# Side-chain replacements in a nanobody against an RNase H type-1 domain

The target is an RNase H type-1 domain-containing protein from the Microgenomates group.

Target sequence: MPERGQVTTKPFTFRIHTDGGARGNPGPAAIGVIISGSGSQTNPGLQVRVRHSAFIGETTNNVAEYTAVREALYRFKEILSEKKLDPESVRVVFFLDSTLVVNQLNGTFKVKDPVLRELLFSIRTLEEGVGGISYTYVPRESNREADQLVNLALDKALYT

Starting nanobody, numbered sequentially: QVQLQESGGGLVQPGGSLRLSCIASGRTSDIYIMGWFRQVPGKERTFVSGIAWKLDSTYYVNSVKGRFTISRDRAKNTVYLQMNSLKPEDTAVYYCAAFTPGRVFNYWGQGTQVTVSS

The predicted pose of the binder on its target:
């Protein structure tokens, strides 16, 4: 039996899968982003499904991973504006297949690499005003669609 | 290709104010984040404040919160940093930076000197 008078509306939750990778470290690199969100009790008809990939030039695997998060956050905030969603009322769970990057994004590990620090500051700028953001590790097997987007972008850039 | 030009630096007494400006030119339609960094000689460049260009989302490092305000005028392709209650530890060269989609590295201005001393 639901508790009477204590119905708490859950915030709209987005799930974002990102992957970034290079062929070589450094080498040609690309990103893959999948943004999903579906209606809550307060927004039951709202559906969001976005797939994005891009070749990002020559860089390292870790730089590609951070770049994927930054691009995902920017697109996510564009979606919020387009859908007229208040960022303070929204939660985002990011899924990455890199434990190191997850711990750095959560602030558990210090970031010393200057390029990664610049990317991190851009990520922090984009995080502001969002009701909740968390970064979560998933095994590569649970990140296959984002990984496939990375490979498609690399294949297109290298063989076309 | 984005070119950035800072201005508004100078010498000011503690407690004073300065307003920095950064004008962007070139392919500015692609900019989605602009920010301010600062560098003391012999130390690494550090982040001060950032703004998401089209989204009006802002971020500040703790040491400047409440004293500094970042803003932008999209019609003039200009970002501003209003610096109030300046302290000697704010003395540095201030750099404007811009981030564009699909680029790993950002664009940098030439810097403007801010000196806070009696």
């Amino acid at each position: 039996m639901p508790e009477r008078g204590q119905v708490t509306t859950k915030p709209f939750t987005f799930r974002i899968h990102t992957d970034g990778g290079a062929r070589g470290n450094p080498g040609p690199a690309a990103i893959g982003v999948i943004i999903s969100g579906s209606g809550s009790q307060t927004n039951p008809g709202l559906q969001v499904r976005v797939r994005h990939s891009a070749f990002i030039g020559e860089t390292t695997n870790n730089v590609a991973e951070y770049t994927a998060v930054r691009e995902a956050l920017y697109r996510f905030k564009e979606i919020l504006s387009e859908k007229k969603l208040d960022p303070e009322s929204v939660r985002v769970v990011f899924f990455l297949d890199s434990t190191l990057v997850v711990n750095q994004l959560n602030g558990t590990f210090k970031v010393k690499d200057p390029v990664l620090r610049e990317l991190l500051f851009s990520i922090r700028t984009l995080e502001e005003g969002v009701g909740g953001i968390s970064y979560t590790y998933v095994p590569r097997e649970s990140n296959r669609e984002a990984d496939q987007l990375v490979n498609l972008a690399l294949d297109k850039a290298l063989y076309t | 290709q984005v070119q950035l030009q800072e201005s508004g630096g100078g010498l000011v007494q503690p407690g004073g104010s300065l307003r920095l400006s950064c004008i962007a030119s070139g392919r500015t339609s692609d900019i989605y984040i602009m920010g301010w960094f600062r560098q003391v000689p012999g130390k690494e460049r550090t982040f001060v404040s950032g703004i998401a260009w089209k989204l009006d989302s802002t971020y500040y490092v703790n040491s400047v919160k409440g004293r500094f305000t970042i803003s932008r005028d999209r019609a003039k392709n200009t970002v501003y940093l209003q610096m109030n209650s300046l302290k000697p530890e704010d003395t540095a060269v201030y750099y404007c930076a811009a981030f564009t989609p699909g680029r790993v590295f950002n664009y940098w201005g030439q810097g403007t000197q801010v000196t806070v001393s009696s």

All structures and binding effects are computational predictions awaiting experimental testing.

## Round 1: I33D

I33D, in CDR1, underperforms the starting design by a wide margin in silico. Ile33 rests against target Ser122 and Leu126, whereas the variant cannot be placed reliably. A charged carboxylate is probably costly to bury beside leucine.

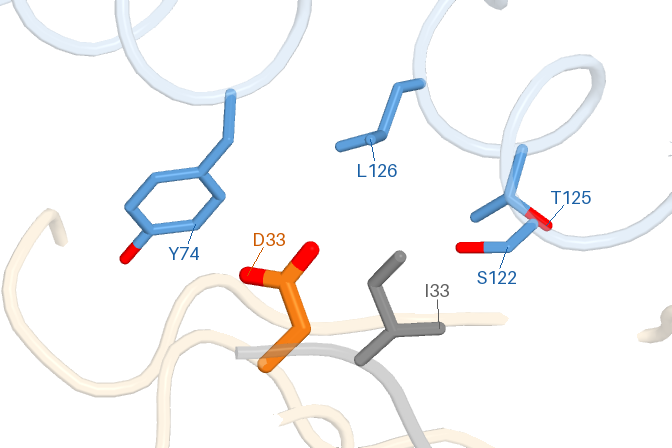
I33D near target Ser122 and Leu126, with the old side chain gray, the new one orange and target residues blue. Here and below, any dashes link polar atoms that lie close in one sampled model; the discussion ignores those that don't recur across predictions.

## Round 2: G50H and Y59W

Together, the CDR2 replacements G50H and Y59W badly underperform the parent in silico. Gly50 grazes target Thr125, while Tyr59 lies against the target's Arg124, Thr125 and Glu128. The variant has no dependable binding geometry, and either larger side chain might crowd this surface.

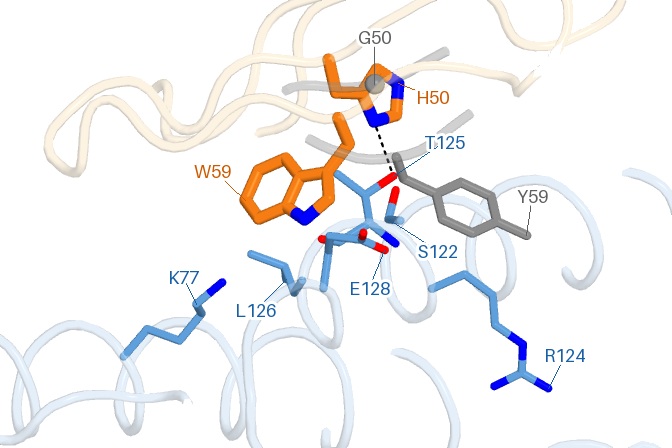
G50H and Y59W beside target Arg124, Thr125 and Glu128.

## Round 3: L55G and T58S

The CDR2 pair L55G and T58S outperforms in silico and becomes the parent. Glycine gives up leucine's contacts with target Tyr74 and Lys77, while position 58 still only brushes target Glu128. Elsewhere, binder Tyr32 gains contact with target Leu126, and binder Pro101 with Tyr74. The loops may settle differently, though neither replacement can be credited alone.

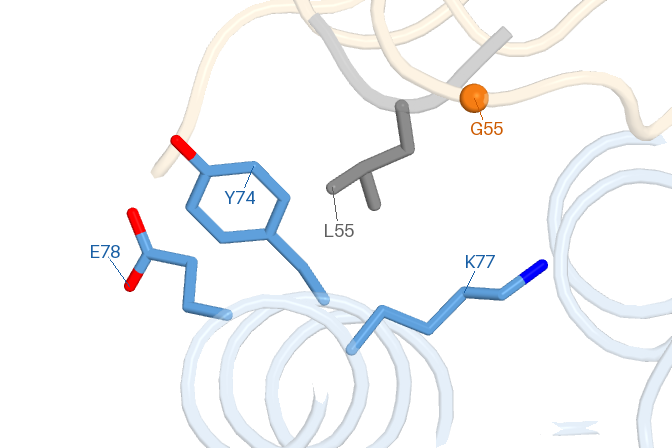
L55G near target Tyr74, Lys77 and Glu78.

## Round 4: S57K and V104W

With S57K in CDR2 and V104W in CDR3, the design underperforms severely in silico. Ser57 hydrogen-bonds to target Lys77 and the Thr125 backbone, and Val104 nestles against target Ile56 and Val63. The variant's placement is uncertain. Lysine could repel Lys77, or tryptophan could overfill valine's site.

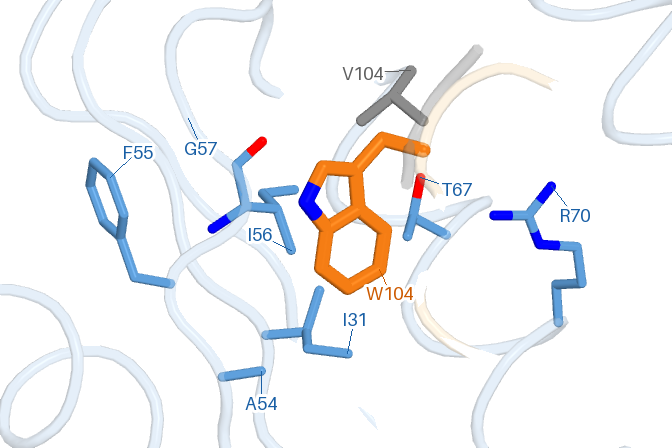
V104W near target Ile56, Thr67 and Arg70.

## Round 5: Y59H and R103W

Combining Y59H in CDR2 with R103W in CDR3 greatly underperforms in silico, yielding no trustworthy complex. Histidine offers less surface than tyrosine to target Arg124, Thr125 and Glu128. Arg103 hydrogen-bonds to target Arg70 through its backbone, which a bulky indole might displace.

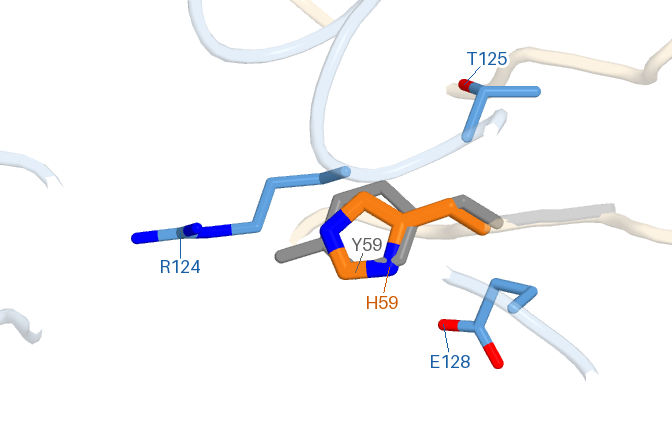
Y59H beside target Arg124, Thr125 and Glu128.

## Round 6: Y59N

On its own, Y59N underperforms the parent in silico. Asparagine only skims target Arg124, Thr125 and Glu128, and binder Tyr32 loses its hydrogen bond to target Glu71. This CDR2 position apparently benefits from tyrosine's broad ring, which can cover the aliphatic portions of these polar residues.

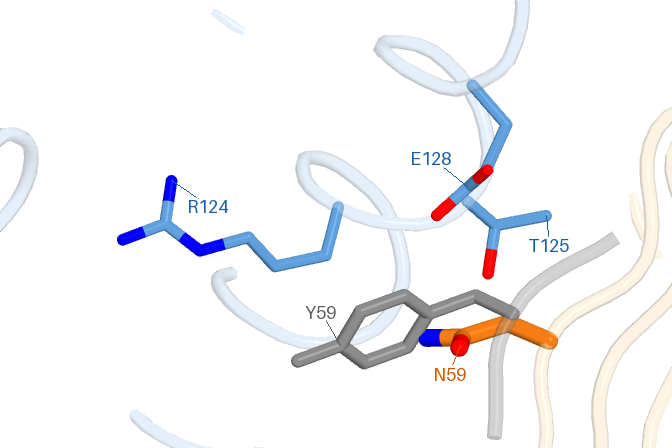
Y59N beside target Arg124, Thr125 and Glu128.

## Round 7: G102D and R103Y

A large in silico underperformance follows G102D and R103Y in CDR3. The parent's backbone at these positions hydrogen-bonds to target Glu71 and Arg70, respectively, but the variant finds no convincing orientation. Aspartate may repel Glu71 or restrict a turn that needs glycine, and tyrosine may also contribute.

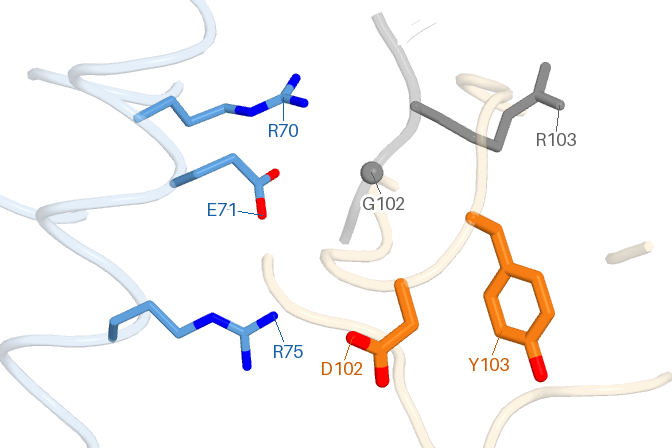
G102D and R103Y, superimposed on the parent's pose, near target Arg70 and Glu71.

## Round 8: Y32R and S58Y

Y32R in CDR1 with S58Y in CDR2 underperforms drastically in silico, leaving the binding mode unresolved. Tyr32 hydrogen-bonds to target Arg70 and Glu71 and contacts Tyr74 and Leu126, whereas Ser58 hardly meets the target. Arginine beside Arg70 could be repulsive, although added bulk at 58 is another possible cause.

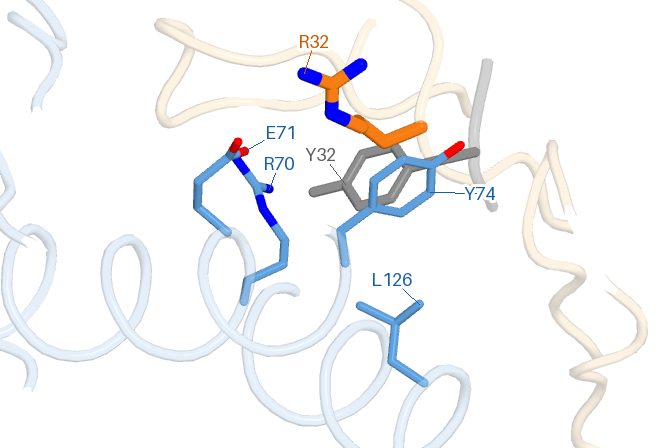
Y32R among target Arg70, Glu71, Tyr74 and Leu126.

## Round 9: Y32F and I51S

Y32F in CDR1 and I51S in CDR2 roughly match the parent in silico and are not retained. Phenylalanine loses tyrosine's hydrogen bonds but still meets target Arg70, Tyr74 and Leu126. Position 51 stays marginal to target Thr125. The hydroxyl at 32 therefore seems dispensable.

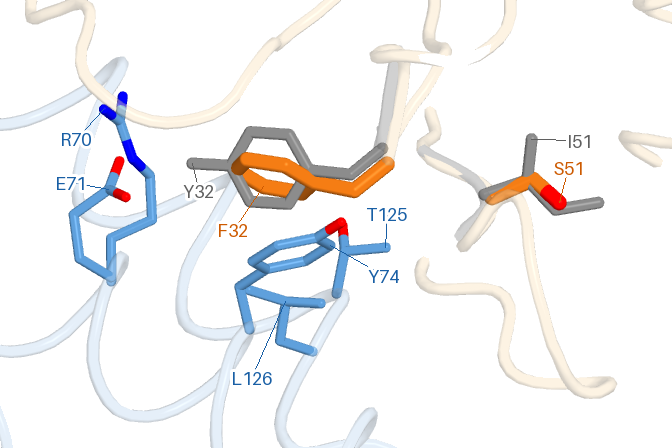
Y32F and I51S with target Arg70, Glu71, Tyr74, Thr125 and Leu126.

## Round 10: I33S

The single CDR1 replacement I33S underperforms heavily in silico. Isoleucine's fit against target Ser122 and Leu126 gives way to an unreliable pose. Serine is uncharged, so the likely problem is too little nonpolar surface to cover Leu126.

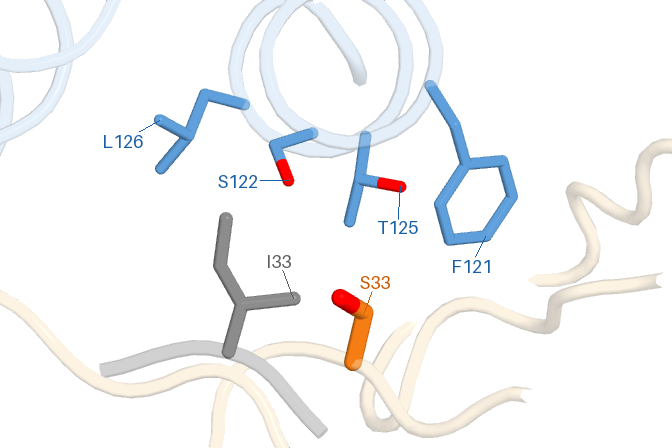
I33S near target Ser122 and Leu126.

## Round 11: I33T and I51T

In silico, I33T in CDR1 plus I51T in CDR2 falls far short of the parent. Thr33 keeps contact with target Leu126 and hydrogen-bonds to Ser122, while position 51 remains peripheral. Binder Tyr32 gains contact with target Glu71, and binder Val104 with Thr59. However, Tyr32 loses its Arg70 hydrogen bond and Leu126 contact, and binder Pro101 leaves target Tyr74. These shifts do not identify which replacement is responsible.

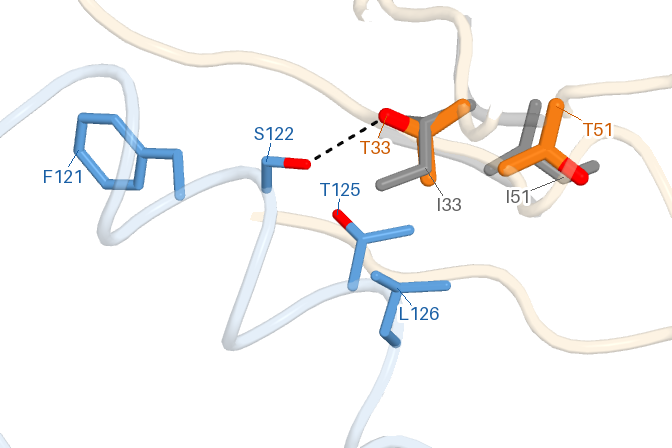
I33T and I51T near target Ser122, Thr125 and Leu126.

## Round 12: S29D and N106D

The design carrying S29D in CDR1 and N106D in CDR3 underperforms in silico. Position 29 makes no persistent contact either way, and position 106 loses its faint touch on target Glu118, possibly through charge repulsion. Binder Tyr32, Pro101 and Phe105 also lose contact with target Leu126, Tyr74 and Val115, respectively.

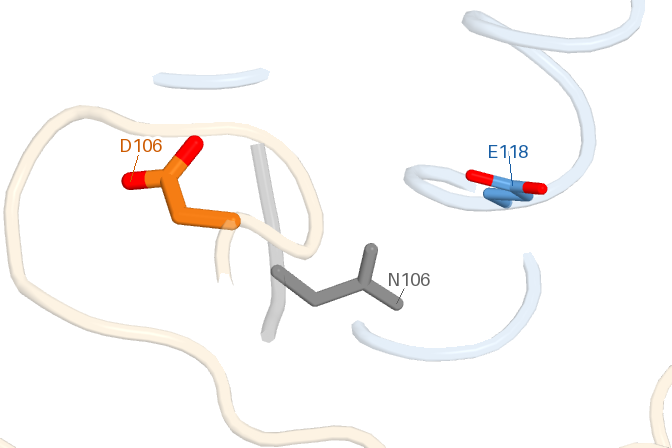
N106D near target Glu118.

## Round 13: G55F

G55F outperforms the parent in silico and is carried forward. Where glycine made no lasting contact, this CDR2 phenylalanine lies against target Tyr74, Lys77 and Glu78. Binder Phe99 also reaches target Glu118, although the Tyr32 and Pro101 contacts gained in round 3 disappear. A flat ring plausibly suits this helical surface better than either glycine or the original leucine.

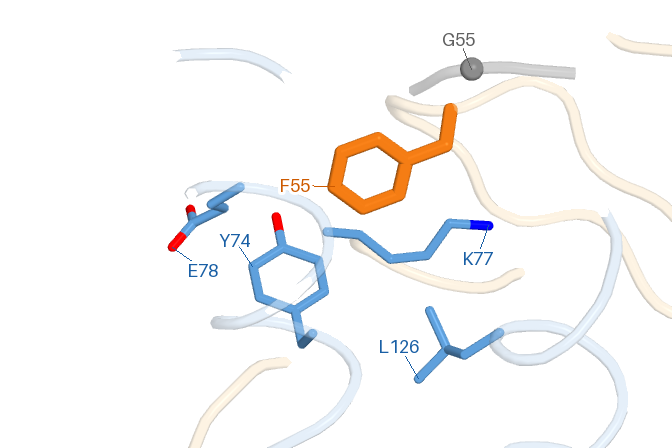
G55F against target Tyr74, Lys77 and Glu78.

## Round 14: Y32E and P101S

Y32E in CDR1 and P101S in CDR3 jointly outperform in silico, giving a new parent. Glu32 trades tyrosine's hydrogen bond to target Glu71 for a salt bridge with Arg70 and keeps contact with Tyr74. Position 101 still only grazes Glu71, while binder Lys54 now meets Tyr74. The salt bridge may outweigh Glu32's proximity to the like-charged Glu71, though serine could also help by relaxing the loop.

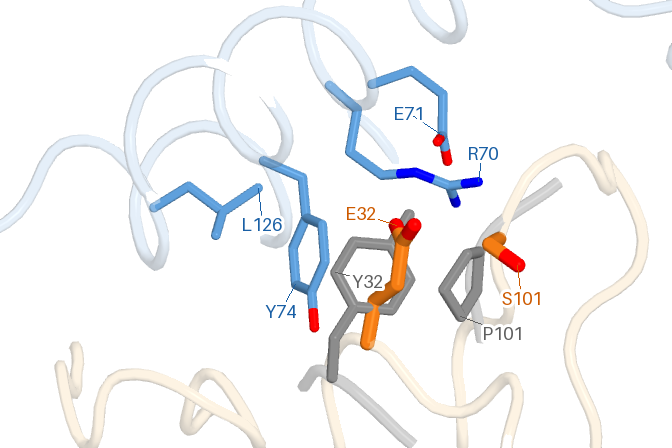
Y32E and P101S near target Arg70, Glu71 and Tyr74.

## Round 15: I33T and T100V

Paired with T100V in CDR3, I33T outperforms the parent in silico, and both are kept. Thr33 again adds a hydrogen bond to target Ser122 while preserving contact with Leu126. Val100 retains the backbone hydrogen bond to target Arg70, and binder Val104 loses contact with target Thr59. Threonine's methyl group may supply what serine lacks, but the contrast with round 11 could reflect either the accompanying replacement or the changed parent.

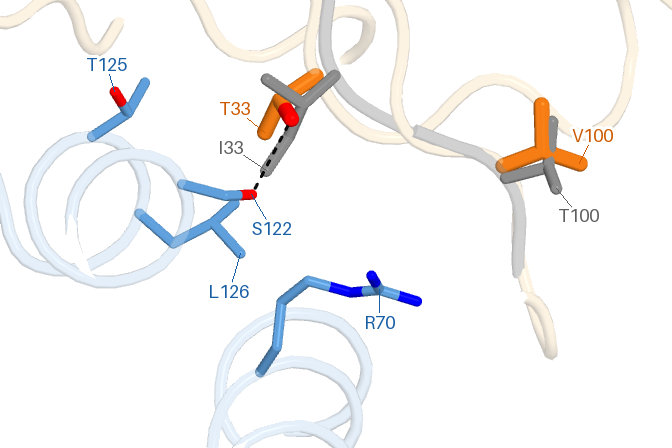
I33T and T100V near target Arg70, Ser122 and Leu126.

## What the target favors

The round 15 design is the best overall and far outperforms the start in silico, with a confidently predicted interface. It carries Y32E, I33T, L55F, T58S, T100V and P101S.

Final sequence: QVQLQESGGGLVQPGGSLRLSCIASGRTSDIETMGWFRQVPGKERTFVSGIAWKFDSSYYVNSVKGRFTISRDRAKNTVYLQMNSLKPEDTAVYYCAAFVSGRVFNYWGQGTQVTVSS

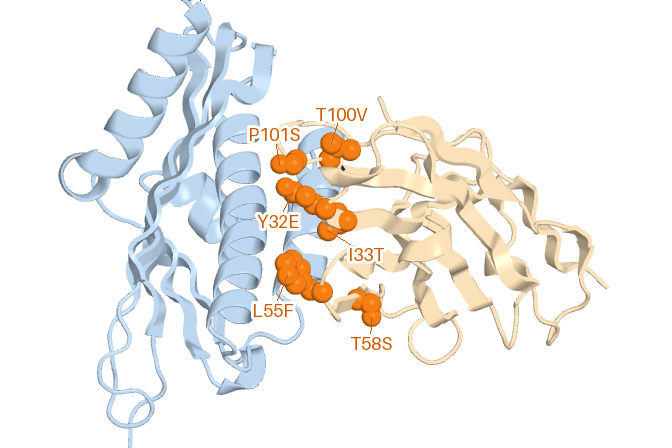
The final complex, with the target pale blue, the binder pale orange and side chains differing from the start as orange spheres.

The predictions favor aromatic rings at binder positions 55 and 59: phenylalanine over target Tyr74, Lys77 and Glu78, and tyrosine over Phe121, Arg124, Thr125 and Glu128. Position 33 appears to need a branched side chain against target Leu126, with threonine succeeding only in some contexts. At 32, aromatic residues are accommodated, while the best design uses glutamate to pair with target Arg70.

The model also keeps a small hydrogen-bonding serine at binder position 57, a compact hydrophobic valine at 104, and CDR3 backbone bonds from 100, 102 and 103 to target Arg70 and Glu71. Binder Phe47 and Phe99 cover the target helix bearing Phe121 and Ser122, while binder Glu44 and Lys54 form salt bridges with target Arg117 and Glu78.

The predictions most clearly disfavor aspartate or serine at binder position 33 and asparagine at 59. On weaker evidence from paired replacements, they also discourage positive charge at 32 or 57, aspartate at 102 or 106, other rings at 59, and bulky rings at 50, 58, 103 or 104.